Swapping side chains on a nanobody against the RUNX3 Runt domain

The surface that this nanobody covered on the Runt domain of human Runt-related transcription factor 3 (RUNX3) ran from an N-terminal helix, across strands bearing hydrophobic side chains and an arginine, to a neighbouring group of loops. All structures and binding outcomes described here were computed, and none was measured in an experiment.

The target sequence was: SMVDVLADHAGELVRTDSPNFLCSVLPSHWRCNKTLPVAFKVVALGDVPDGTVVTVMAGNDENYSAELRNASAVMKNQVARFNDLRFVGRSGRGKSFTLTITVFTNPTQVATYHRAIKVTVDGPREPRR

The starting nanobody, 119 residues long, was: EVQLVESGGGLVQAGGSLRLFCAASGFDDESLFMAWLRQAPGKRREWVALIIGGGSTNYAKSVKDRFTISRDNAKNTVSLQMNSLKPEDTAIYFCAKDYVEGGLLRISWGQGTQVTVSS

A model of the two together, with the target as the first chain:
């Protein structure tokens, strides 16, 4: 629930550009197609009905719509928990993805997590020269 | 130093009303939300009410239509009007406010104020 996430796990959250939504902090750099260390969550501060669909898109100027796995979830008790969200597409050398979170209320709400995650084949321990 | 100070708690009979106040100080940061939580003896801390920037509110089901959260941004205060109180509302009530530190969300909590509802 929102209470559990805020009370116990606030240090795992970041603000989005929307005042209505928080989301999980992502690692700054990650290996493509690897399970995230913590499940990605979207927390709604305003009232969002249970059953509302929430999706994530990732992109930047190198890869405008990155391939993702498991990029949808359902809101329950003001939290949408993504089951094994994965970033398959790579973000490009020195670049991070921006995430677009879409919450399918009526009207649809959108929140953006800028410069969220760099995704590469090798992940965070890049080869040394 | 960041401080949240709750006041207005006390003993009241069932069906009565109380108004809680929370004053925040030491914050220069624009807060995304302020909230009230409560904890009854032997229970987990539970959500009561939240108010976000722009004035939108969200309430726990158990208090909806009985409690009202309001915020005075100029004074950096939040209050909770509690009507039609029940013995089940007996708890320590905590004020909470978010801030950002090191790019991450943090929540500041007050010491709490006791509300006791007798039958």
């Amino acid at each position: 629930s929102m209470v559990d996430v805020l009370a116990d796990h606030a240090g795992e959250l970041v603000r989005t550009d929307s005042p209505n939504f928080l989301c999980s902090v992502l690692p700054s750099h990650w290996r493509c197609n690897k399970t995230l260390p913590v499940a990605f969550k979207v927390v709604a501060l305003g009232d969002v009905p249970d059953g509302t669909v929430v999706t994530v898109m990732a992109g930047n100027d190198e890869n405008y719509s990155a391939e993702l796995r498991n990029a949808s979830a359902v809101m329950k008790n003001q939290v949408a928990r993504f089951n094994d969200l994965r970033f398959v597409g790579r973000s490009g050398r020195g670049k991070s993805f921006t995430l677009t979170i879409t919450v399918f209320t009526n009207p649809t709400q959108v929140a953006t997590y800028h410069r969220a995650i760099k995704v590469t084949v090798d992940g965070p321990r890049e080869p040394r020269r | 130093e960041v401080q949240l100070v709750e006041s207005g708690g006390g003993l009241v009979q069932a069906g009565g009303s109380l108004r809680l106040f929370c004053a925040a100080s030491g914050f220069d940061d624009e807060s995304l939300f302020m909230a009230w939580l409560r904890q009854a003896p032997g229970k987990r801390r539970e959500w009561v009410a939240l108010i976000i920037g722009g004035g939108s509110t969200n309430y726990a089901k158990s208090v909806k239509d009985r409690f009202t959260i309001s915020r005075d941004n100029a004074k950096n205060t939040v209050s909770l009007q509690m009507n039609s109180l029940k013995p089940e509302d007996t708890a320590i009530y905590f004020c909470a406010k978010d801030y950002v530190e090191g790019g991450l969300l943090r929540i500041s909590w007050g010491q709490g104020t006791q509300v006791t509802v007798s039958s």

Residues are numbered sequentially along each chain, not by an antibody scheme. At the start, the binder's framework lay against the target helix, CDR3 reached the strand carrying target Leu13 and Arg15, and CDR1 and CDR2 gathered around target Leu45. Each candidate carried one swap and was compared with the baseline, the best design up to that point.

Carrying E30D in CDR1, the binder formed a predicted interaction that about matched that of the starting design. Binder Glu30 had hydrogen-bonded to target Arg15 through its backbone, whereas the shorter aspartate only grazed it. New contacts elsewhere, including a salt bridge from binder Arg45 to target Asp8, may have compensated. The swap was not kept.

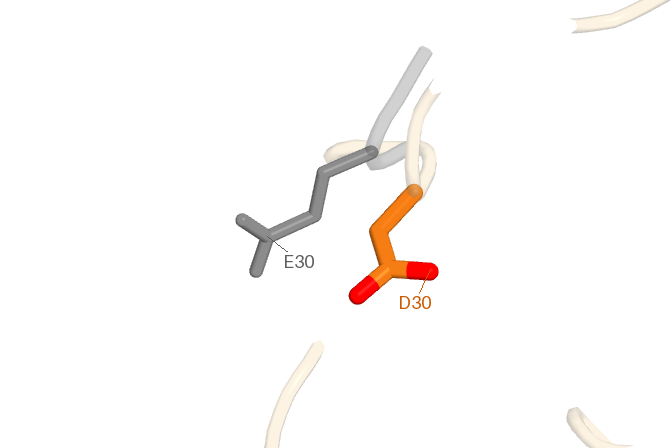
Close-up of E30D, with the old side chain gray and the new one orange; target residues, blue in the close-ups, are too distant to be drawn here. Each close-up shows one of several predicted models, with close polar atoms joined by dashes; the text follows the consensus of the predictions, so the two can differ.

Applied to CDR3, L105W was predicted to be highly detrimental to binding. Binder Leu105 had rested against target Leu13 and Leu22 and shared a backbone hydrogen bond with Leu13. With tryptophan, the binder could not be placed reliably, so the idea that the large ring crowded this site remained an inference.

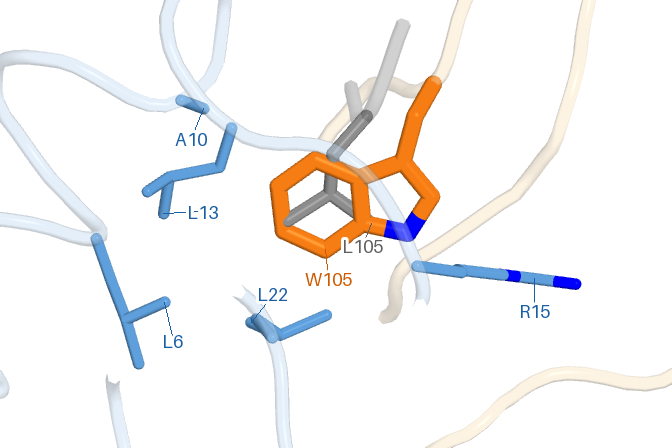
Close-up of L105W with target Leu6, Ala10, Leu13, Arg15 and Leu22.

L104S, next door in CDR3, rendered the binder less potent in the prediction. The leucine had covered target Val25, while the small, polar serine only brushed target Gly11. The backbone bond between binder Leu105 and target Leu13 also disappeared, suggesting that the hydrophobic contact had helped hold the loop against the strand.

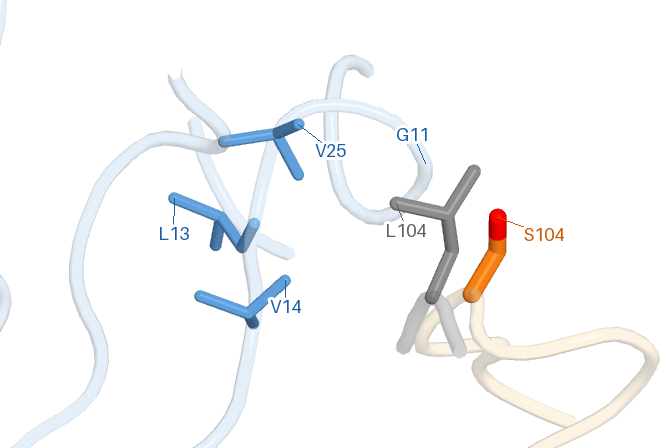
Close-up of L104S with target Gly11, Leu13, Val14 and Val25.

V100E in CDR3 yielded a binder expected to grip the target more firmly than the baseline. Valine had simply leaned on target Arg15. Glutamate kept that contact and added a salt bridge to the arginine, so either its longer reach or its negative charge could have helped. This candidate became the baseline.

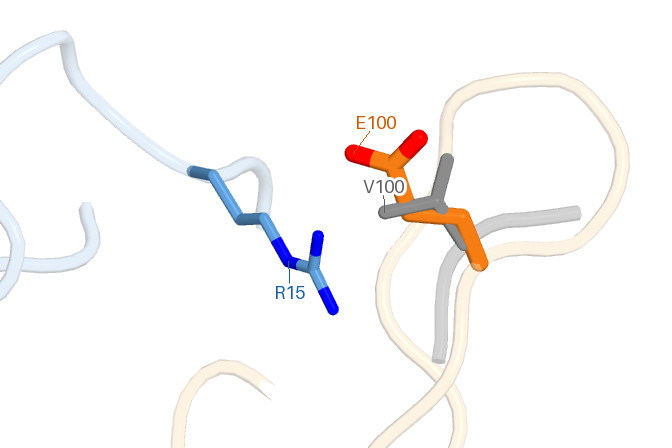
Close-up of V100E with target Arg15.

With L105V, the modelled interaction was slightly stronger than that of the baseline. Valine preserved the backbone bond to target Leu13 and the contacts with Leu13 and Leu22, and it also met target Val14. Its compact, branched shape favors an extended backbone, which may have suited pairing with a strand. Elsewhere, binder Leu50 reached target Met2, while binder Arg44 lost its salt bridge to target Asp4. The swap was carried forward alongside V100E.

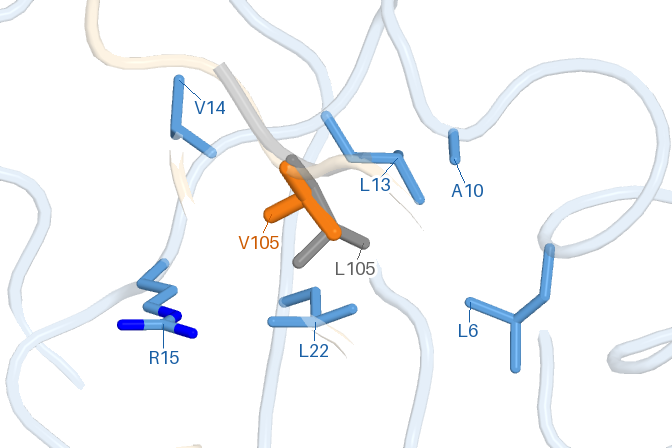
Close-up of L105V with target Leu6, Ala10, Leu13, Val14, Arg15 and Leu22.

Applied to this new baseline, D98Q in CDR3 was predicted to harm binding. Binder Asp98 had formed a salt bridge with target Arg15, which the neutral glutamine scarcely reached. Binder Arg44 gained salt bridges to target Asp4 and Asp8, but these apparently did not make up for the lost charge pair and the thinner packing around target Met2.

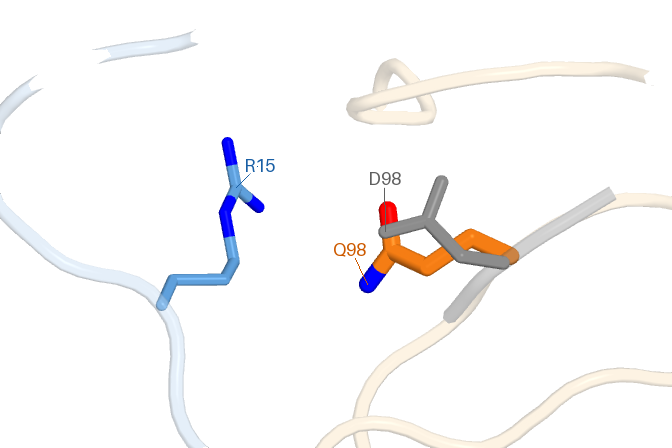
Close-up of D98Q with target Arg15.

L32E in CDR1 left the binder's predicted potency about where it was. Leucine had touched target Arg15, Pro19, Leu22 and Leu45. Glutamate kept only Arg15 but formed a salt bridge with it, in what looked like an even trade of hydrophobic contact for charge pairing. The baseline kept its leucine.

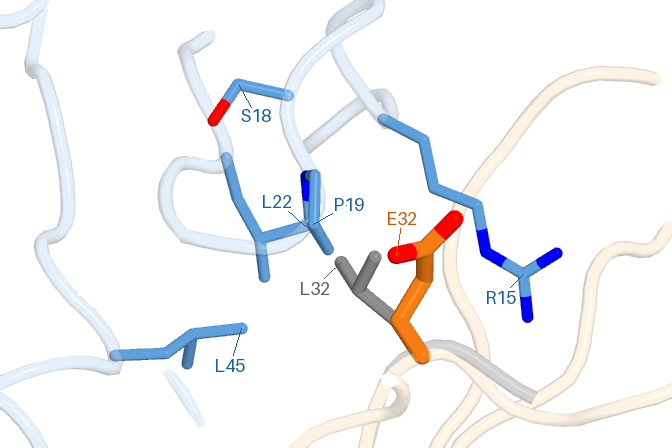
Close-up of L32E with target Arg15, Ser18, Pro19, Leu22 and Leu45.

V105I yielded a binder computed to hold the target less firmly than the baseline. Isoleucine, one carbon larger, retained the valine's contacts, reached target Ala10 and Arg15, and added a backbone hydrogen bond with target Gly11. These contacts did not explain the decline, and they showed that a busier interface need not be a more favorable one.

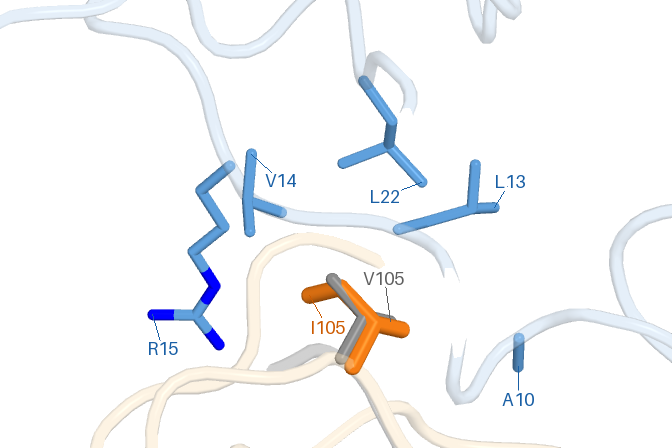
Close-up of V105I with target Ala10, Leu13, Val14, Arg15 and Leu22.

Carrying I52T in CDR2, the binder roughly equalled the baseline in predicted binding. Isoleucine had sat against target Asn20 and Leu45, while the smaller threonine only skimmed those loops. The return of the bond from binder Glu30 to target Arg15, and of the salt bridge from binder Arg44 to target Asp4, may have offset the loss. The swap was not adopted.

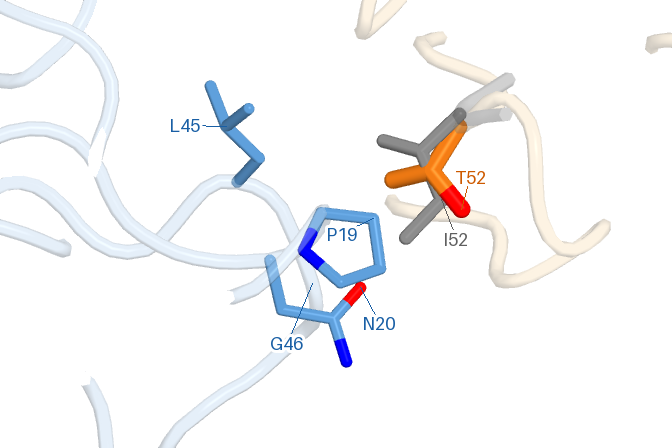
Close-up of I52T with target Pro19, Asn20, Leu45 and Gly46.

At the adjacent CDR2 position, G53I was predicted to benefit binding. Glycine had made no lasting contact, and isoleucine only just reached target Pro19, while binder Leu32 lost touch with target Leu22. So little new contact hardly accounted for the gain, although replacing a flexible glycine may have steadied the loop. G53I joined V100E and L105V in the baseline.

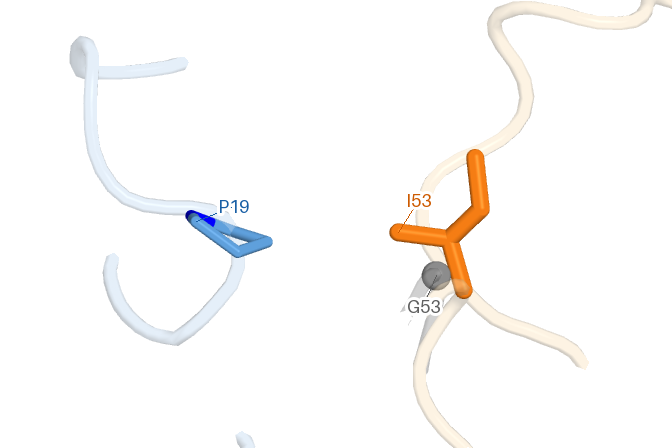
Close-up of G53I with target Pro19.

E100Y rendered the binder less potent, as modelled. In this baseline, binder Glu100 lay along target Arg15 without a steady salt bridge. Tyrosine also lay against that arginine and added a hydrogen bond to its backbone, so the contacts offered no clear cause. A bulky, rigid ring may have fitted less comfortably than a flexible chain.

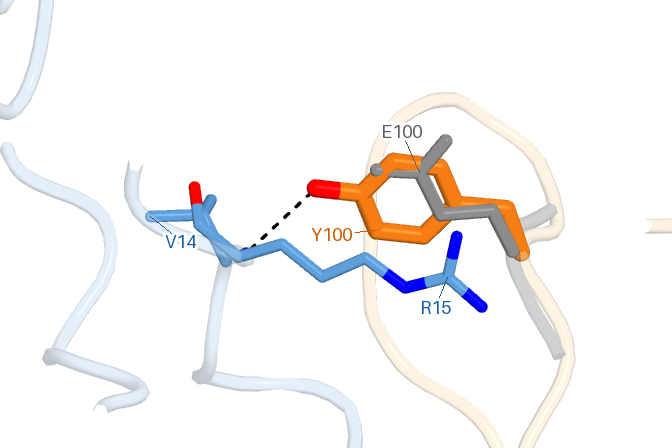
Close-up of E100Y with target Val14 and Arg15.

I52N yielded a binder with a far weaker predicted grip than the baseline. Isoleucine had by now settled against target Pro19 and Leu45, whereas asparagine made only glancing contact with target Asn20, Leu45 and Gly46. Binder Leu50 also came away from Leu45. Since threonine had been tolerated on an earlier baseline, the position may have needed the branching near the backbone and the partly nonpolar surface that threonine shares with isoleucine.

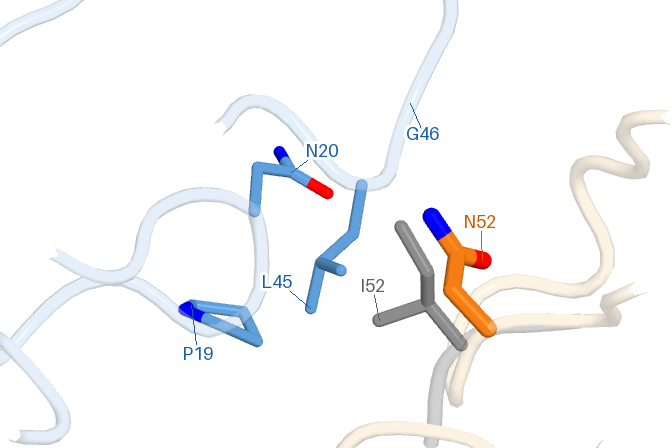
Close-up of I52N with target Pro19, Asn20, Leu45 and Gly46.

With L32K, the computed interaction was about as strong as that of the baseline. Lysine stayed against target Arg15 but gave up the leucine's contact with target Pro19, which binder Ile53 took up. With both charges tolerated here, the identity of this side chain seemed to matter little. The baseline did not change.

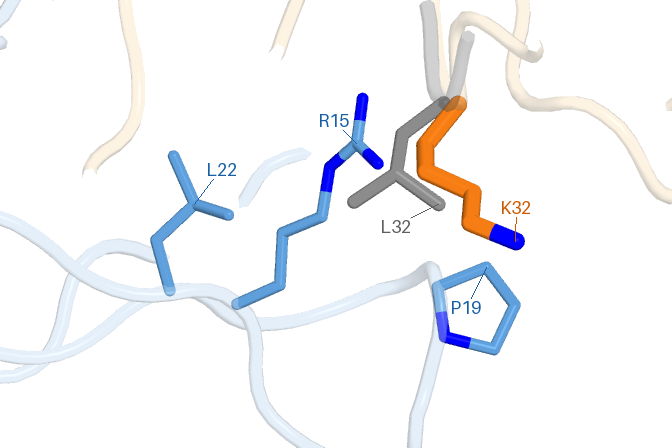
Close-up of L32K with target Arg15, Pro19 and Leu22.

Applied to CDR2, N58F was predicted to be severely detrimental. Binder Asn58 had hydrogen-bonded to the backbone of target Leu45 while touching Gly46 and Asp47. Phenylalanine covered the same stretch but had no polar group to make that bond. Binder Phe33 and Leu50 both lost contact with target Leu45, suggesting that the asparagine had helped align the surrounding hydrophobic cluster.

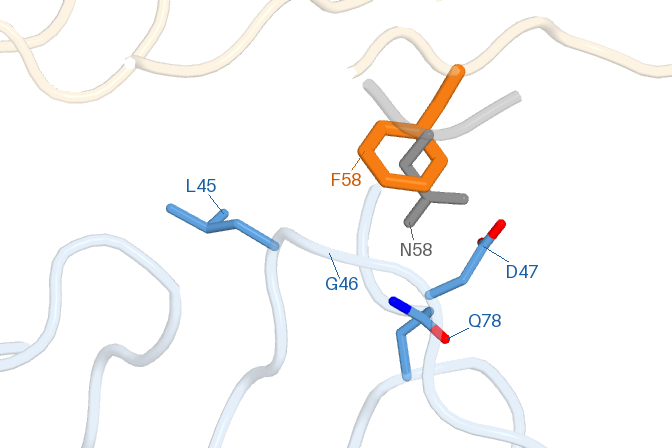
Close-up of N58F with target Leu45, Gly46, Asp47 and Gln78.

E100L made the binder neither clearly more nor less potent in the prediction. Leucine rested on target Arg15 as glutamate had, and contacts appeared elsewhere, including a hydrogen bond from binder Asn58 to the backbone of target Gly46. Negative charge therefore seemed dispensable here. A medium-length, nonaromatic side chain was what set glutamate and leucine apart from valine and tyrosine. Glutamate stayed in the baseline.

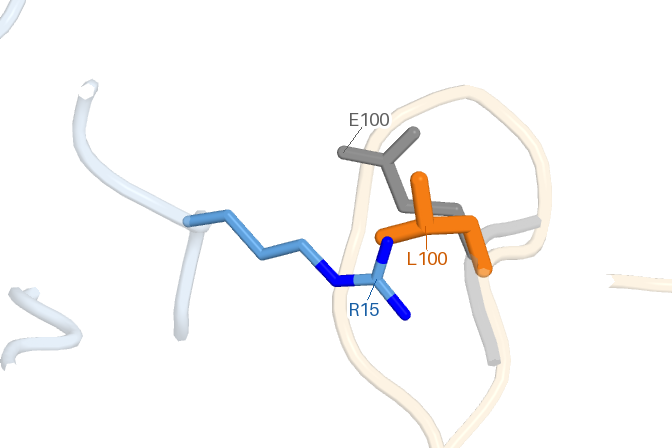
Close-up of E100L with target Arg15.

V105W yielded a binder expected to grip far less firmly than the baseline. Tryptophan kept the valine's contacts, including the backbone bond to target Leu13, and extended to Leu6 and Ala10 of the target. However, binder Glu100 parted from target Arg15, binder Trp109 from target Ala7, and binder Asn58 from target Asp47. Making room for the ring may have shifted the wider interface.

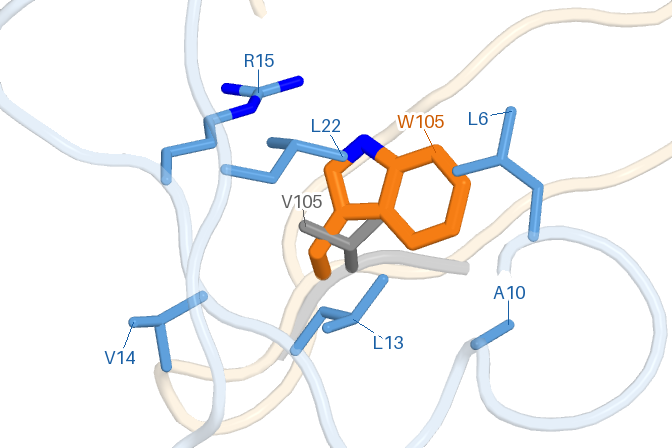
Close-up of V105W with target Leu6, Ala10, Leu13, Val14, Arg15 and Leu22.

Carrying Y99R in CDR3, the binder formed a modelled interaction on a par with that of the baseline. Neither tyrosine nor arginine did more than brush target Arg15, consistent with a peripheral position. A new salt bridge from binder Asp29 to that arginine brought no evident advantage, and the swap was left behind.

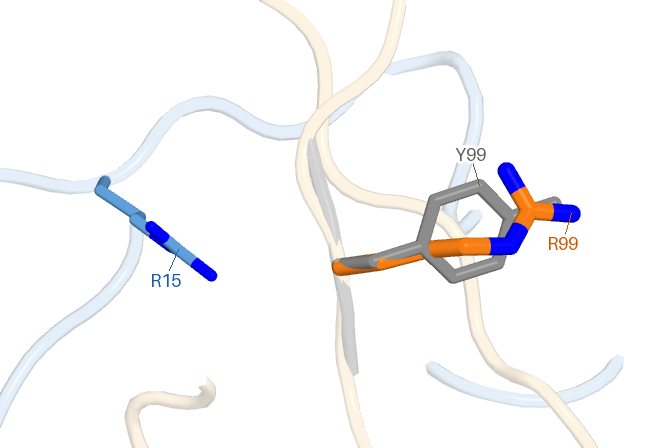
Close-up of Y99R with target Arg15.

Introduced into CDR1, S31W was predicted to impair binding. Serine and tryptophan alike hardly met target Arg15, so the local contacts gave no explanation. Binder Val105 lost target Leu22 and binder Trp109 lost target Ala7, while other contacts formed, hinting that the added bulk acted indirectly. The baseline kept its serine.

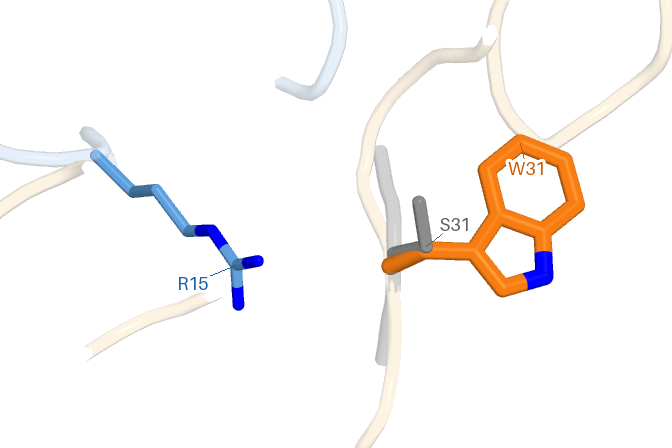
Close-up of S31W with target Arg15.

The best design overall combined V100E, L105V and G53I. It was predicted to bind far better than the starting nanobody, and its interface was modelled with confidence.

Its sequence was: EVQLVESGGGLVQAGGSLRLFCAASGFDDESLFMAWLRQAPGKRREWVALIIIGGSTNYAKSVKDRFTISRDNAKNTVSLQMNSLKPEDTAIYFCAKDYEEGGLVRISWGQGTQVTVSS

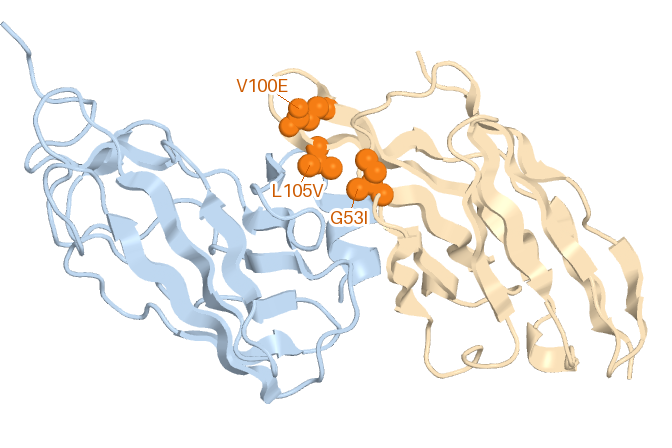
The whole final complex, with the target pale blue, the binder pale orange and the side chains changed by G53I, V100E and L105V as orange spheres.

Taken together, the predictions favored a CDR3 that fitted closely along the target's strands. Binder position 105 did best with a compact hydrophobic residue, its backbone bonded to target Leu13 and its side chain against Leu13, Val14 and Leu22. Valine was slightly preferred to leucine and plainly preferred to isoleucine. Next to it, a hydrophobic Leu104 covered target Val25. Around target Arg15, the favored binder residues were a salt-bridging Asp98 and a medium-length glutamate or leucine at position 100.

At the target loops around Pro19 and Leu45, the predictions favored a hydrogen-bonding Asn58 in the binder, a branched isoleucine or threonine at position 52, and isoleucine over glycine at position 53. Binder Phe33, Leu37, Arg44, Trp47, Leu50 and Trp109 completed the contact with the target's helix and Leu45, but they were never varied. Binder positions 30, 32 and 99 tolerated the swaps tried. The changes to avoid most, by these predictions, were tryptophan at 105, asparagine at 52 and phenylalanine at 58, followed by serine at 104, glutamine at 98, isoleucine at 105 and large aromatic rings at 31 or 100.